The nanobody covered a patch of β-strands, together with the adjoining loops and a short helical stretch, on a BrnT family toxin from the Telluria group. This surface mixed aromatic and aliphatic side chains with polar and charged ones.

Target sequence: MTIYTWDEAKRKTNLRKHGLDFADAPEVLEDSRSYSTEDTRYHYSERRFLTVGFSQGKEVAVIYAEQQNGIRIISFRKASRIERRVLLGA

Starting nanobody: EVQLVESGGGLVQPGGSLRLSCAASGFTISNYWMSWVRQAPGKGLEWIGRIMLAGDTNYNPSLKSLVTISRDNSKNTLYLQMNSLRAEDTATYYCARHKPAPDEPDYWGQGTTVTVSS

Backbone model:
């Protein structure tokens, strides 16, 4: 059983900025149509991963870190043009 | 096509060690959670453990001291090291692929059989 966690302040900021609630991110991660890859855009203090998939019919990306027996959600945004192309073309 | 092929099973004496392999094709194993599961004759499936995208592992607490899951990304291969084997470890061992987080695997292999006997 996967445990999902997040920082509540970041959840509120993310909802204001992107209109996407971290509480909806698990459905993206669990969807069979999604794909996952390591997020290497920056030098993070921990390894971060990106899952691109669908939420409420829209193409989205979830950024997260793995924890013991769980996932910590860091960011939830609309998918980029390149990310959408991979998701839909795949 | 996605394919998982387990190997390395066989007959081993009590107290022995064995390393099982799971060769993956059709996908990159470091992009998925991978798991090992076993089924003793006449028994249900028993979860052994998993390896996550970053390489961290989780184990069934009852097996934690006896097993180690690892992978070699250059060979696209998952491993299960088993030590101090006992008769109750006799089982068919399967590897399985998961999307991060789902309880159910989306692909698994045919299994490889380990028999622990004198």
């Amino acid at each position: 059983m996967t445990i999902y966690t997040w920082d509540e302040a970041k959840r509120k900021t993310n909802l204001r900025k992107h209109g996407l609630d971290f509480a909806d991110a698990p459905e993206v991660l669990e969807d069979s149509r999604s794909y996952s890859t390591e997020d290497t855009r920056y030098h993070y203090s921990e390894r971060r991963f990106l899952t691109v998939g669908f939420s409420q019919g829209k193409e989205v990306a979830v950024i997260y870190a793995e924890q013991q027996n769980g996932i910590r959600i860091i960011s939830f945004r609309k998918a980029s043009r390149i990310e959408r192309r991979v998701l839909l073309g795949a | 096509e996605v394919q998982l092929v387990e190997s390395g099973g066989g007959l081993v004496q009590p107290g022995g060690s064995l390393r099982l392999s799971c060769a993956a094709s059709g996908f990159t194993i470091s992009n998925y959670w991978m798991s090992w599961v076993r089924q003793a004759p006449g028994k249900g499936l028993e979860w052994i453990g998993r390896i996550m995208l970053a390489g961290d592992t989780n184990y069934n607490p009852s097996l934690k001291s006896l097993v180690t899951i690892s992978r070699d990304n250059s060979k696209n291969t998952l491993y299960l090291q088993m030590n101090s084997l006992r008769a109750e470890d006799t089982a068919t061992y399967y590897c399985a692929r998961h999307k991060p987080a789902p309880d159910e695997p989306d692909y698994w292999g045919q299994g490889t059989t380990v028999t622990v006997s004198s």

All structures and binding outcomes described here were computed predictions, not experimental measurements. Residues are numbered sequentially along each chain, with no antibody numbering scheme. Each step was compared with the best design up to that point, the incumbent. The first incumbent was the starting nanobody, which could not be placed reliably on the target.

## Step 1: A54M, K99V, P100M

Combining A54M in the binder's CDR2 with K99V and P100M in CDR3 gave a design that ranked lower than the start. The changes added hydrophobic bulk and removed a positive charge. Neither design had a dependable binding geometry, so no contact explained the result, and the start remained the incumbent.

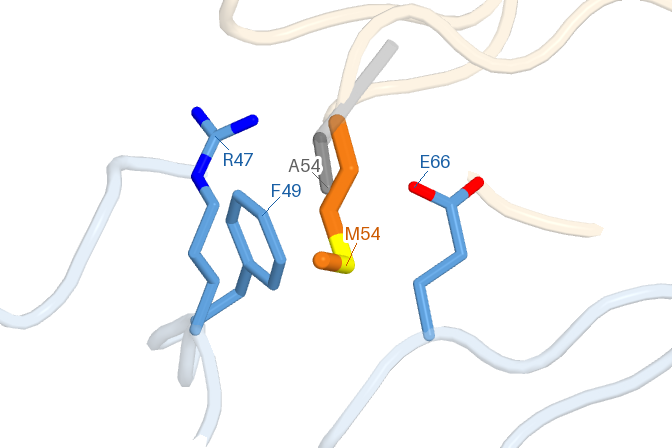
A54M near target R47, F49 and E66, with the old side chain in gray, the new one in orange and target residues in blue. Only one of the repeated predictions is pictured each time, with dashes for its possible hydrogen bonds; a bond that most other predictions lack is treated as absent in the text.

## Step 2: W33F, P100H, A101L

W33F in CDR1, made with P100H and A101L in CDR3, was predicted to be deleterious. One aromatic ring system shrank while two CDR3 side chains grew, and their effects could not be separated. The binder's placement stayed uncertain.

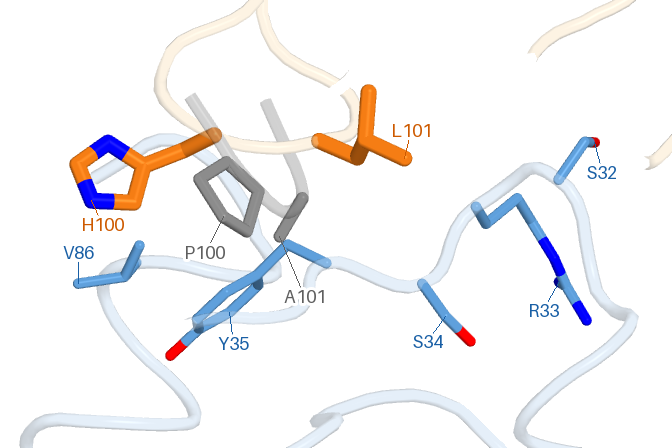
A101L and P100H near target S32, R33, S34 and Y35, with the old binder laid onto the new pose.

## Step 3: R50L, L53A, A54G

Three CDR2 changes, R50L, L53A and A54G, together proved inferior by the score. They removed a charge, trimmed hydrophobic surface and allowed more backbone freedom. Without a trustworthy complex, the loss could not be assigned to any one of these.

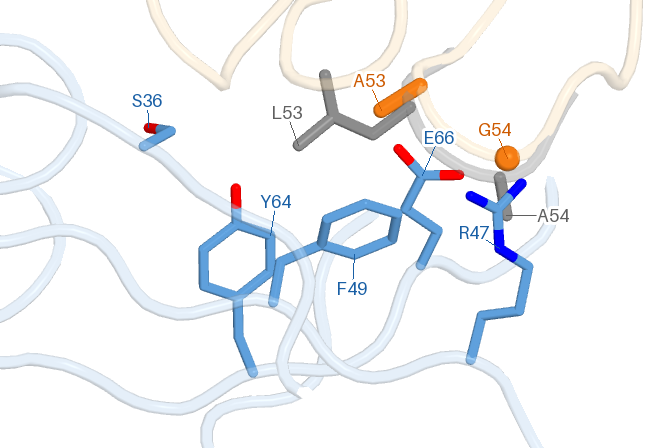
L53A and A54G beside target R47, F49, Y64 and E66.

## Step 4: K99N

The single CDR3 change K99N ranked below the incumbent. A short neutral amide may have lacked the reach or charge of lysine, but the pose was too doubtful to identify a partner on the target.

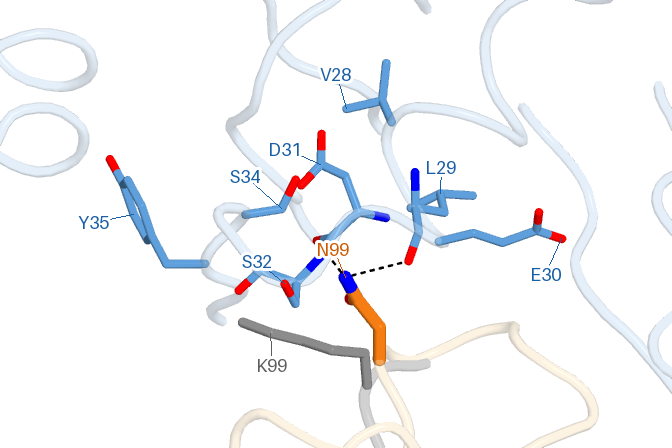
K99N with target E30, D31, S32 and S34.

## Step 5: P100A

P100A in CDR3 was predicted to destabilize the complex. Alanine offered less nonpolar surface and less backbone restraint than proline. Either could have mattered, although no reliable contacts were available to show it.

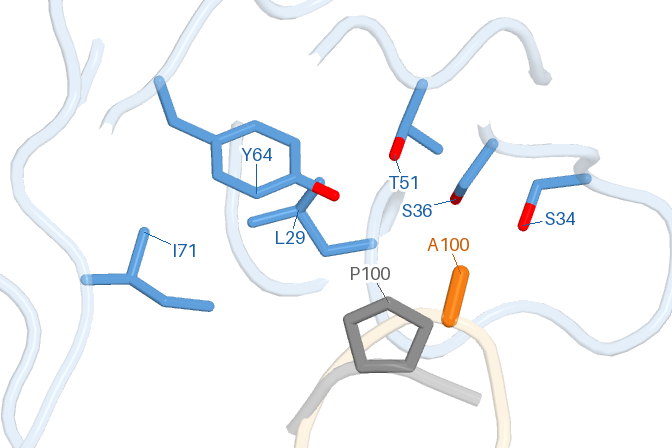
P100A near target L29, S36, Y64 and I71.

## Step 6: L53I

With L53I in CDR2, the design was inferior by the score. The side chain kept its size and hydrophobicity but branched closer to the backbone. This suggested a sensitivity to shape, though the binding mode remained unresolved.

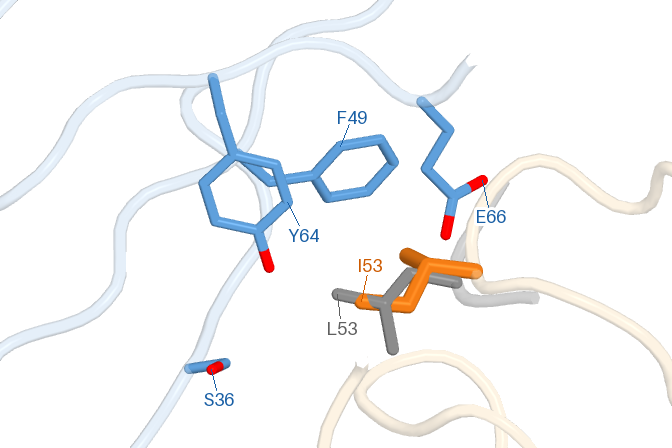
L53I alongside target S36, F49, Y64 and E66.

## Step 7: P100G

P100G in CDR3 ranked lower than the start. Like alanine, glycine gave up the proline ring for something smaller and more flexible, and again the binder found no well-defined position.

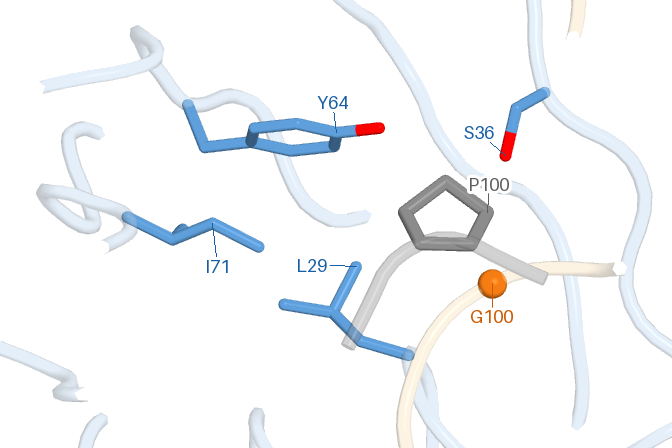
P100G with target L29, S36, Y64 and I71.

## Step 8: K99G

Removing a CDR3 side chain through K99G was predicted to be deleterious. Taken with K99N, this implied that the lysine contributed something useful, which the uncertain structures could not reveal.

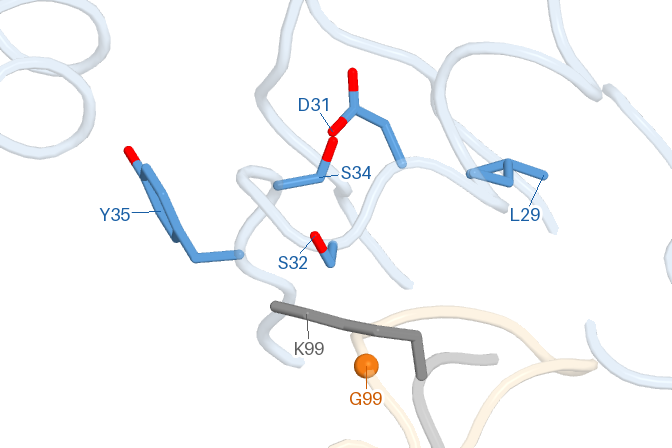
K99G near target D31, S32, S34 and Y35.

## Step 9: W33F, M52F, P100V

W33F, M52F and P100V, one change in each CDR, together ranked lower. All three new side chains were hydrophobic, but no credible arrangement on the target emerged. The outcome applied to the combination and said little about its individual members.

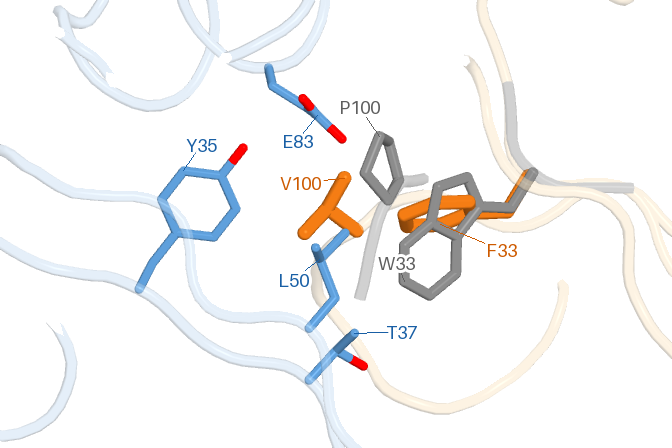
P100V and W33F with target Y35, T37, L50 and E83, the old binder superimposed on the new pose.

## Step 10: L53F

L53F in CDR2 was predicted to destabilize the complex. No dependable contacts explained why. Since both an aromatic ring and a β-branched isomer had fared worse than leucine, hydrophobicity alone seemed insufficient at this position.

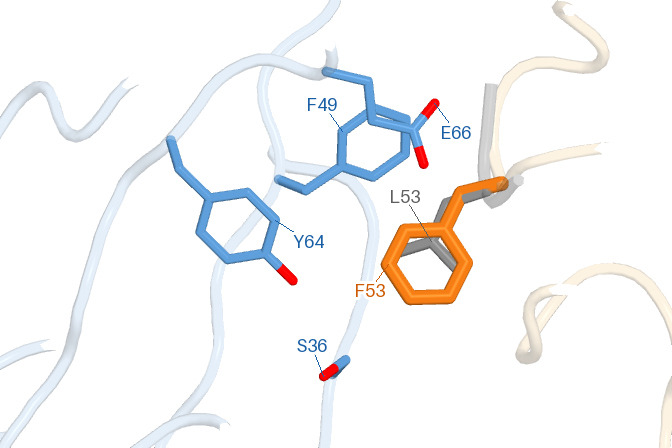
L53F beside target S36, F49, Y64 and E66.

## Step 11: P102N

P102N in CDR3 ranked higher than the start and gave a new incumbent. The proline design had no reliable placement, whereas this one could be positioned on the target, with binder N102 just grazing target E30 in the helical stretch.

So light a contact hardly accounted for the gain. Replacing proline frees a backbone torsion and restores an amide hydrogen, which may have let CDR3 adopt a more suitable shape.

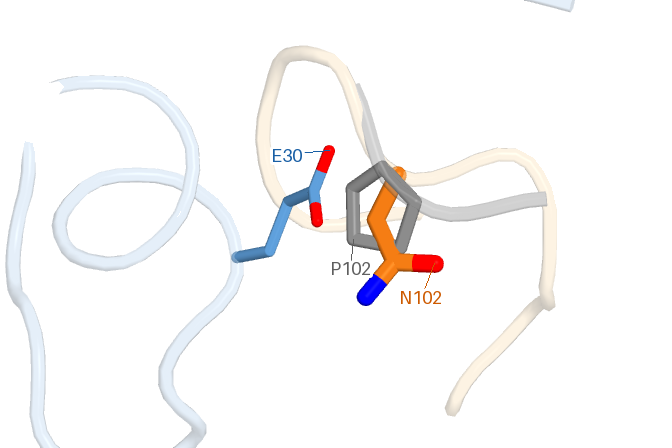
P102N next to target E30.

## Step 12: M52R, D56Y, P100V

M52R and D56Y in CDR2, with P100V in CDR3, were predicted to be strongly beneficial, and all three were carried forward. Binder M52 had rested against target E66, while R52 hydrogen-bonded to the backbone of target Q67, Q68 and G70. Binder D56 had lacked a consistent partner, but Y56 lay across target E66, Q67 and Q68. At binder position 100, proline's contact with target S36 gave way to valine packing against target Y64.

Elsewhere, the backbone of binder T57 gained a hydrogen bond to target Q68. Binder A54 lost its packing against target R47, and binder A101 lost both packing and a backbone hydrogen bond with target T2.

Tyrosine plausibly helped by supplying a broad contact face and removing a negative charge near target E66, while valine suited an aromatic neighbor. This step alone could not divide the credit.

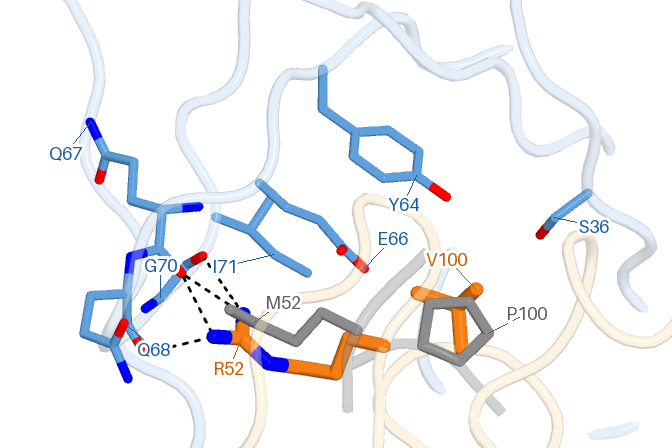
M52R and P100V among target S36, Y64, E66, Q67, Q68 and G70.

## Step 13: Y56N

Y56N in CDR2 ranked far lower, so the tyrosine stayed. Its ring had covered target E66, Q67 and Q68, whereas asparagine only brushed the first two. The backbone hydrogen bond from binder T57 to target Q68 also disappeared.

This change isolated position 56. Although the target residues here were polar, a small polar side chain was a poor substitute. The ring probably packed along their carbon atoms and held the neighboring binder backbone in register.

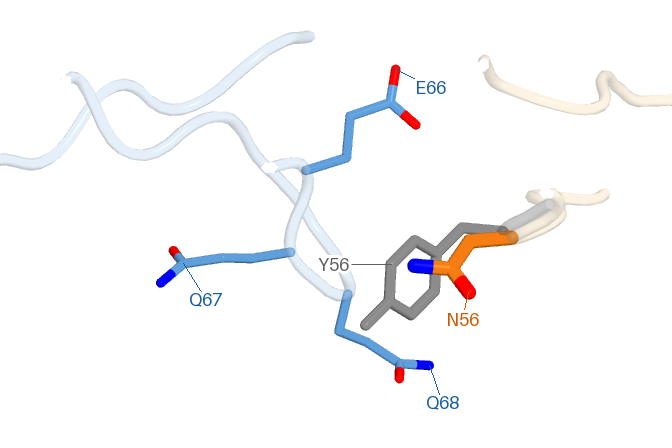
Y56N beside target E66, Q67 and Q68.

## Step 14: R52M

R52M, which restored the original CDR2 methionine, was superior by the score, and this design became the incumbent. The arginine's hydrogen bonds to the backbone of target Q67, Q68 and G70 were replaced by methionine packing against target E66. Binder N58 also gained a hydrogen bond to target N69.

The arginine's bonds may not have repaid the cost of stripping water from a charged group, or methionine may have let the loop settle better. The large gain in step 12 therefore did not require M52R, and could be traced to D56Y, P100V or both.

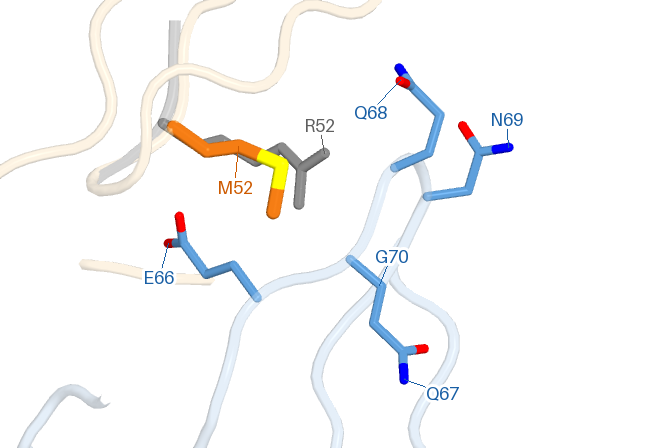
R52M with target E66, Q67, Q68, N69 and G70.

## Step 15: N31P, A54T, V100L

N31P in CDR1, A54T in CDR2 and V100L in CDR3 were predicted to destabilize the complex greatly, and none was kept. Binder N31 had leaned on target S36, but P31 made no lasting contact. Binder T54 retained packing with target F49 and a backbone hydrogen bond to target E66. It exchanged alanine's backbone bond to target R47 for packing, and its packing against E66 for a further hydrogen bond. Binder L100 met target S36 instead of Y64.

Binder N58 lost its hydrogen bond to the backbone of target Q68 and gained packing against target N69. Binder R50 formed a hydrogen bond to target T2, and a close approach of positive charges between binder framework R71 and target R47 was relieved.

These gains evidently did not compensate. Larger side chains may have disturbed a close fit, or proline may have distorted CDR1, but no single change could be blamed.

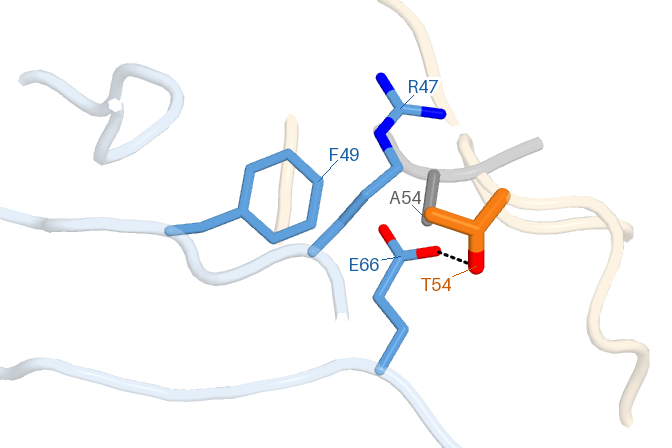
A54T near target R47, F49 and E66.

## Step 16: T57H

The CDR2 change T57H ranked lower and was dropped. Both residues made the same backbone hydrogen bond to target Q68, and binder N31 gained packing against target T37, so the contacts did not explain the decline. The β-branched threonine may have better supported the local backbone shape.

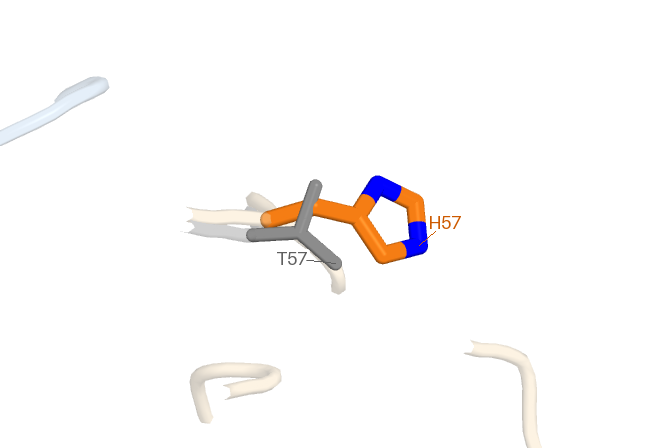
T57H, with no target residue close enough to be drawn.

## Step 17: W33F

Made alone, W33F in CDR1 was predicted to be deleterious, and the incumbent kept its tryptophan. Binder W33 had hydrogen-bonded to target E66 and packed against target I71. Phenylalanine, smaller and without a ring NH, only skimmed these residues and target T2.

Target T2 gained a hydrogen bond from binder R50 and packing from binder A101, and binder R71 no longer lay close to target R47. Apparently none of this replaced the indole's combination of polar and nonpolar contact.

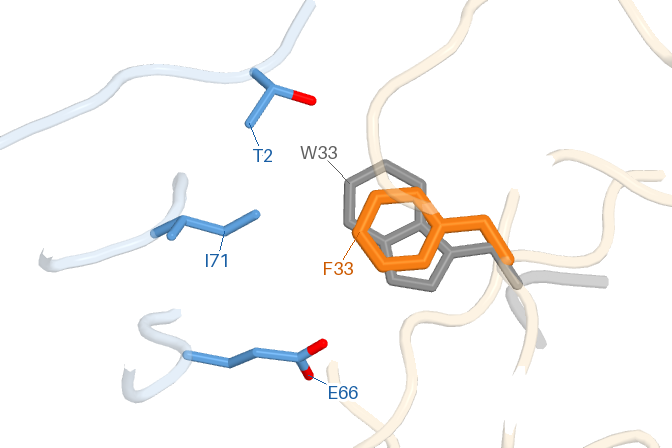
W33F beside target T2, E66 and I71.

## The resulting design

The best design was the incumbent from step 14. It carried D56Y, P100V and P102N, ranked far higher than the start and had a confidently predicted interface.

Final sequence: EVQLVESGGGLVQPGGSLRLSCAASGFTISNYWMSWVRQAPGKGLEWIGRIMLAGYTNYNPSLKSLVTISRDNSKNTLYLQMNSLRAEDTATYYCARHKVANDEPDYWGQGTTVTVSS

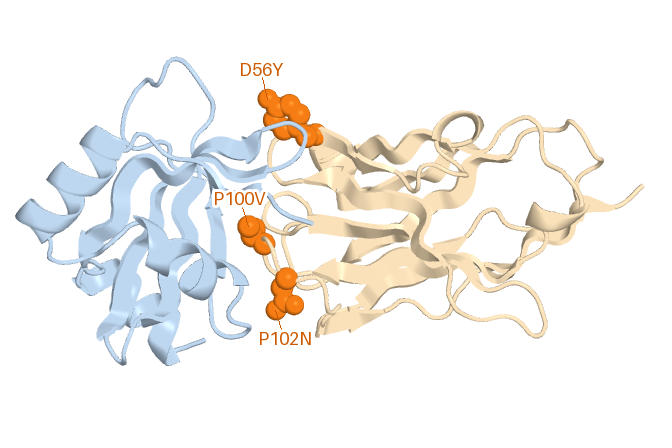
The whole final complex, with the target in pale blue, the binder in pale orange and the side chains that differ from the start as orange spheres.

## What this target wanted

The predictions favored a binder that surrounded target E66 and followed its strand into the next loop. The clearest preference was for a broad tyrosine ring at binder position 56 over a small amide. Single changes also supported tryptophan at 33, able both to pack and to donate a hydrogen bond, methionine over arginine at 52, and leucine at 53. Binder L53 and A54 packed against target F49 and E66, while the backbones of binder L53, A54 and T57 supplied hydrogen bonds. Binder N58 bonded to target Q68 and N69.

In CDR3, the favored design used a long lysine at 99 to reach the backbone of target S32 and S34, a compact valine at 100 against target Y64, and asparagine at 102, which in the final model bonded to the backbone of target E30. Binder V100 and A54 were never tested in isolation, nor was binder N31, which rested on target S36, so their importance was less certain.

The predictions argued against shrinking binder positions 33, 56 or 99, reshaping the leucine at 53, and placing histidine at 57 or proline at 102. They also cautioned against choosing a side chain for its hydrogen bonds alone, since simple packing ranked higher at position 52.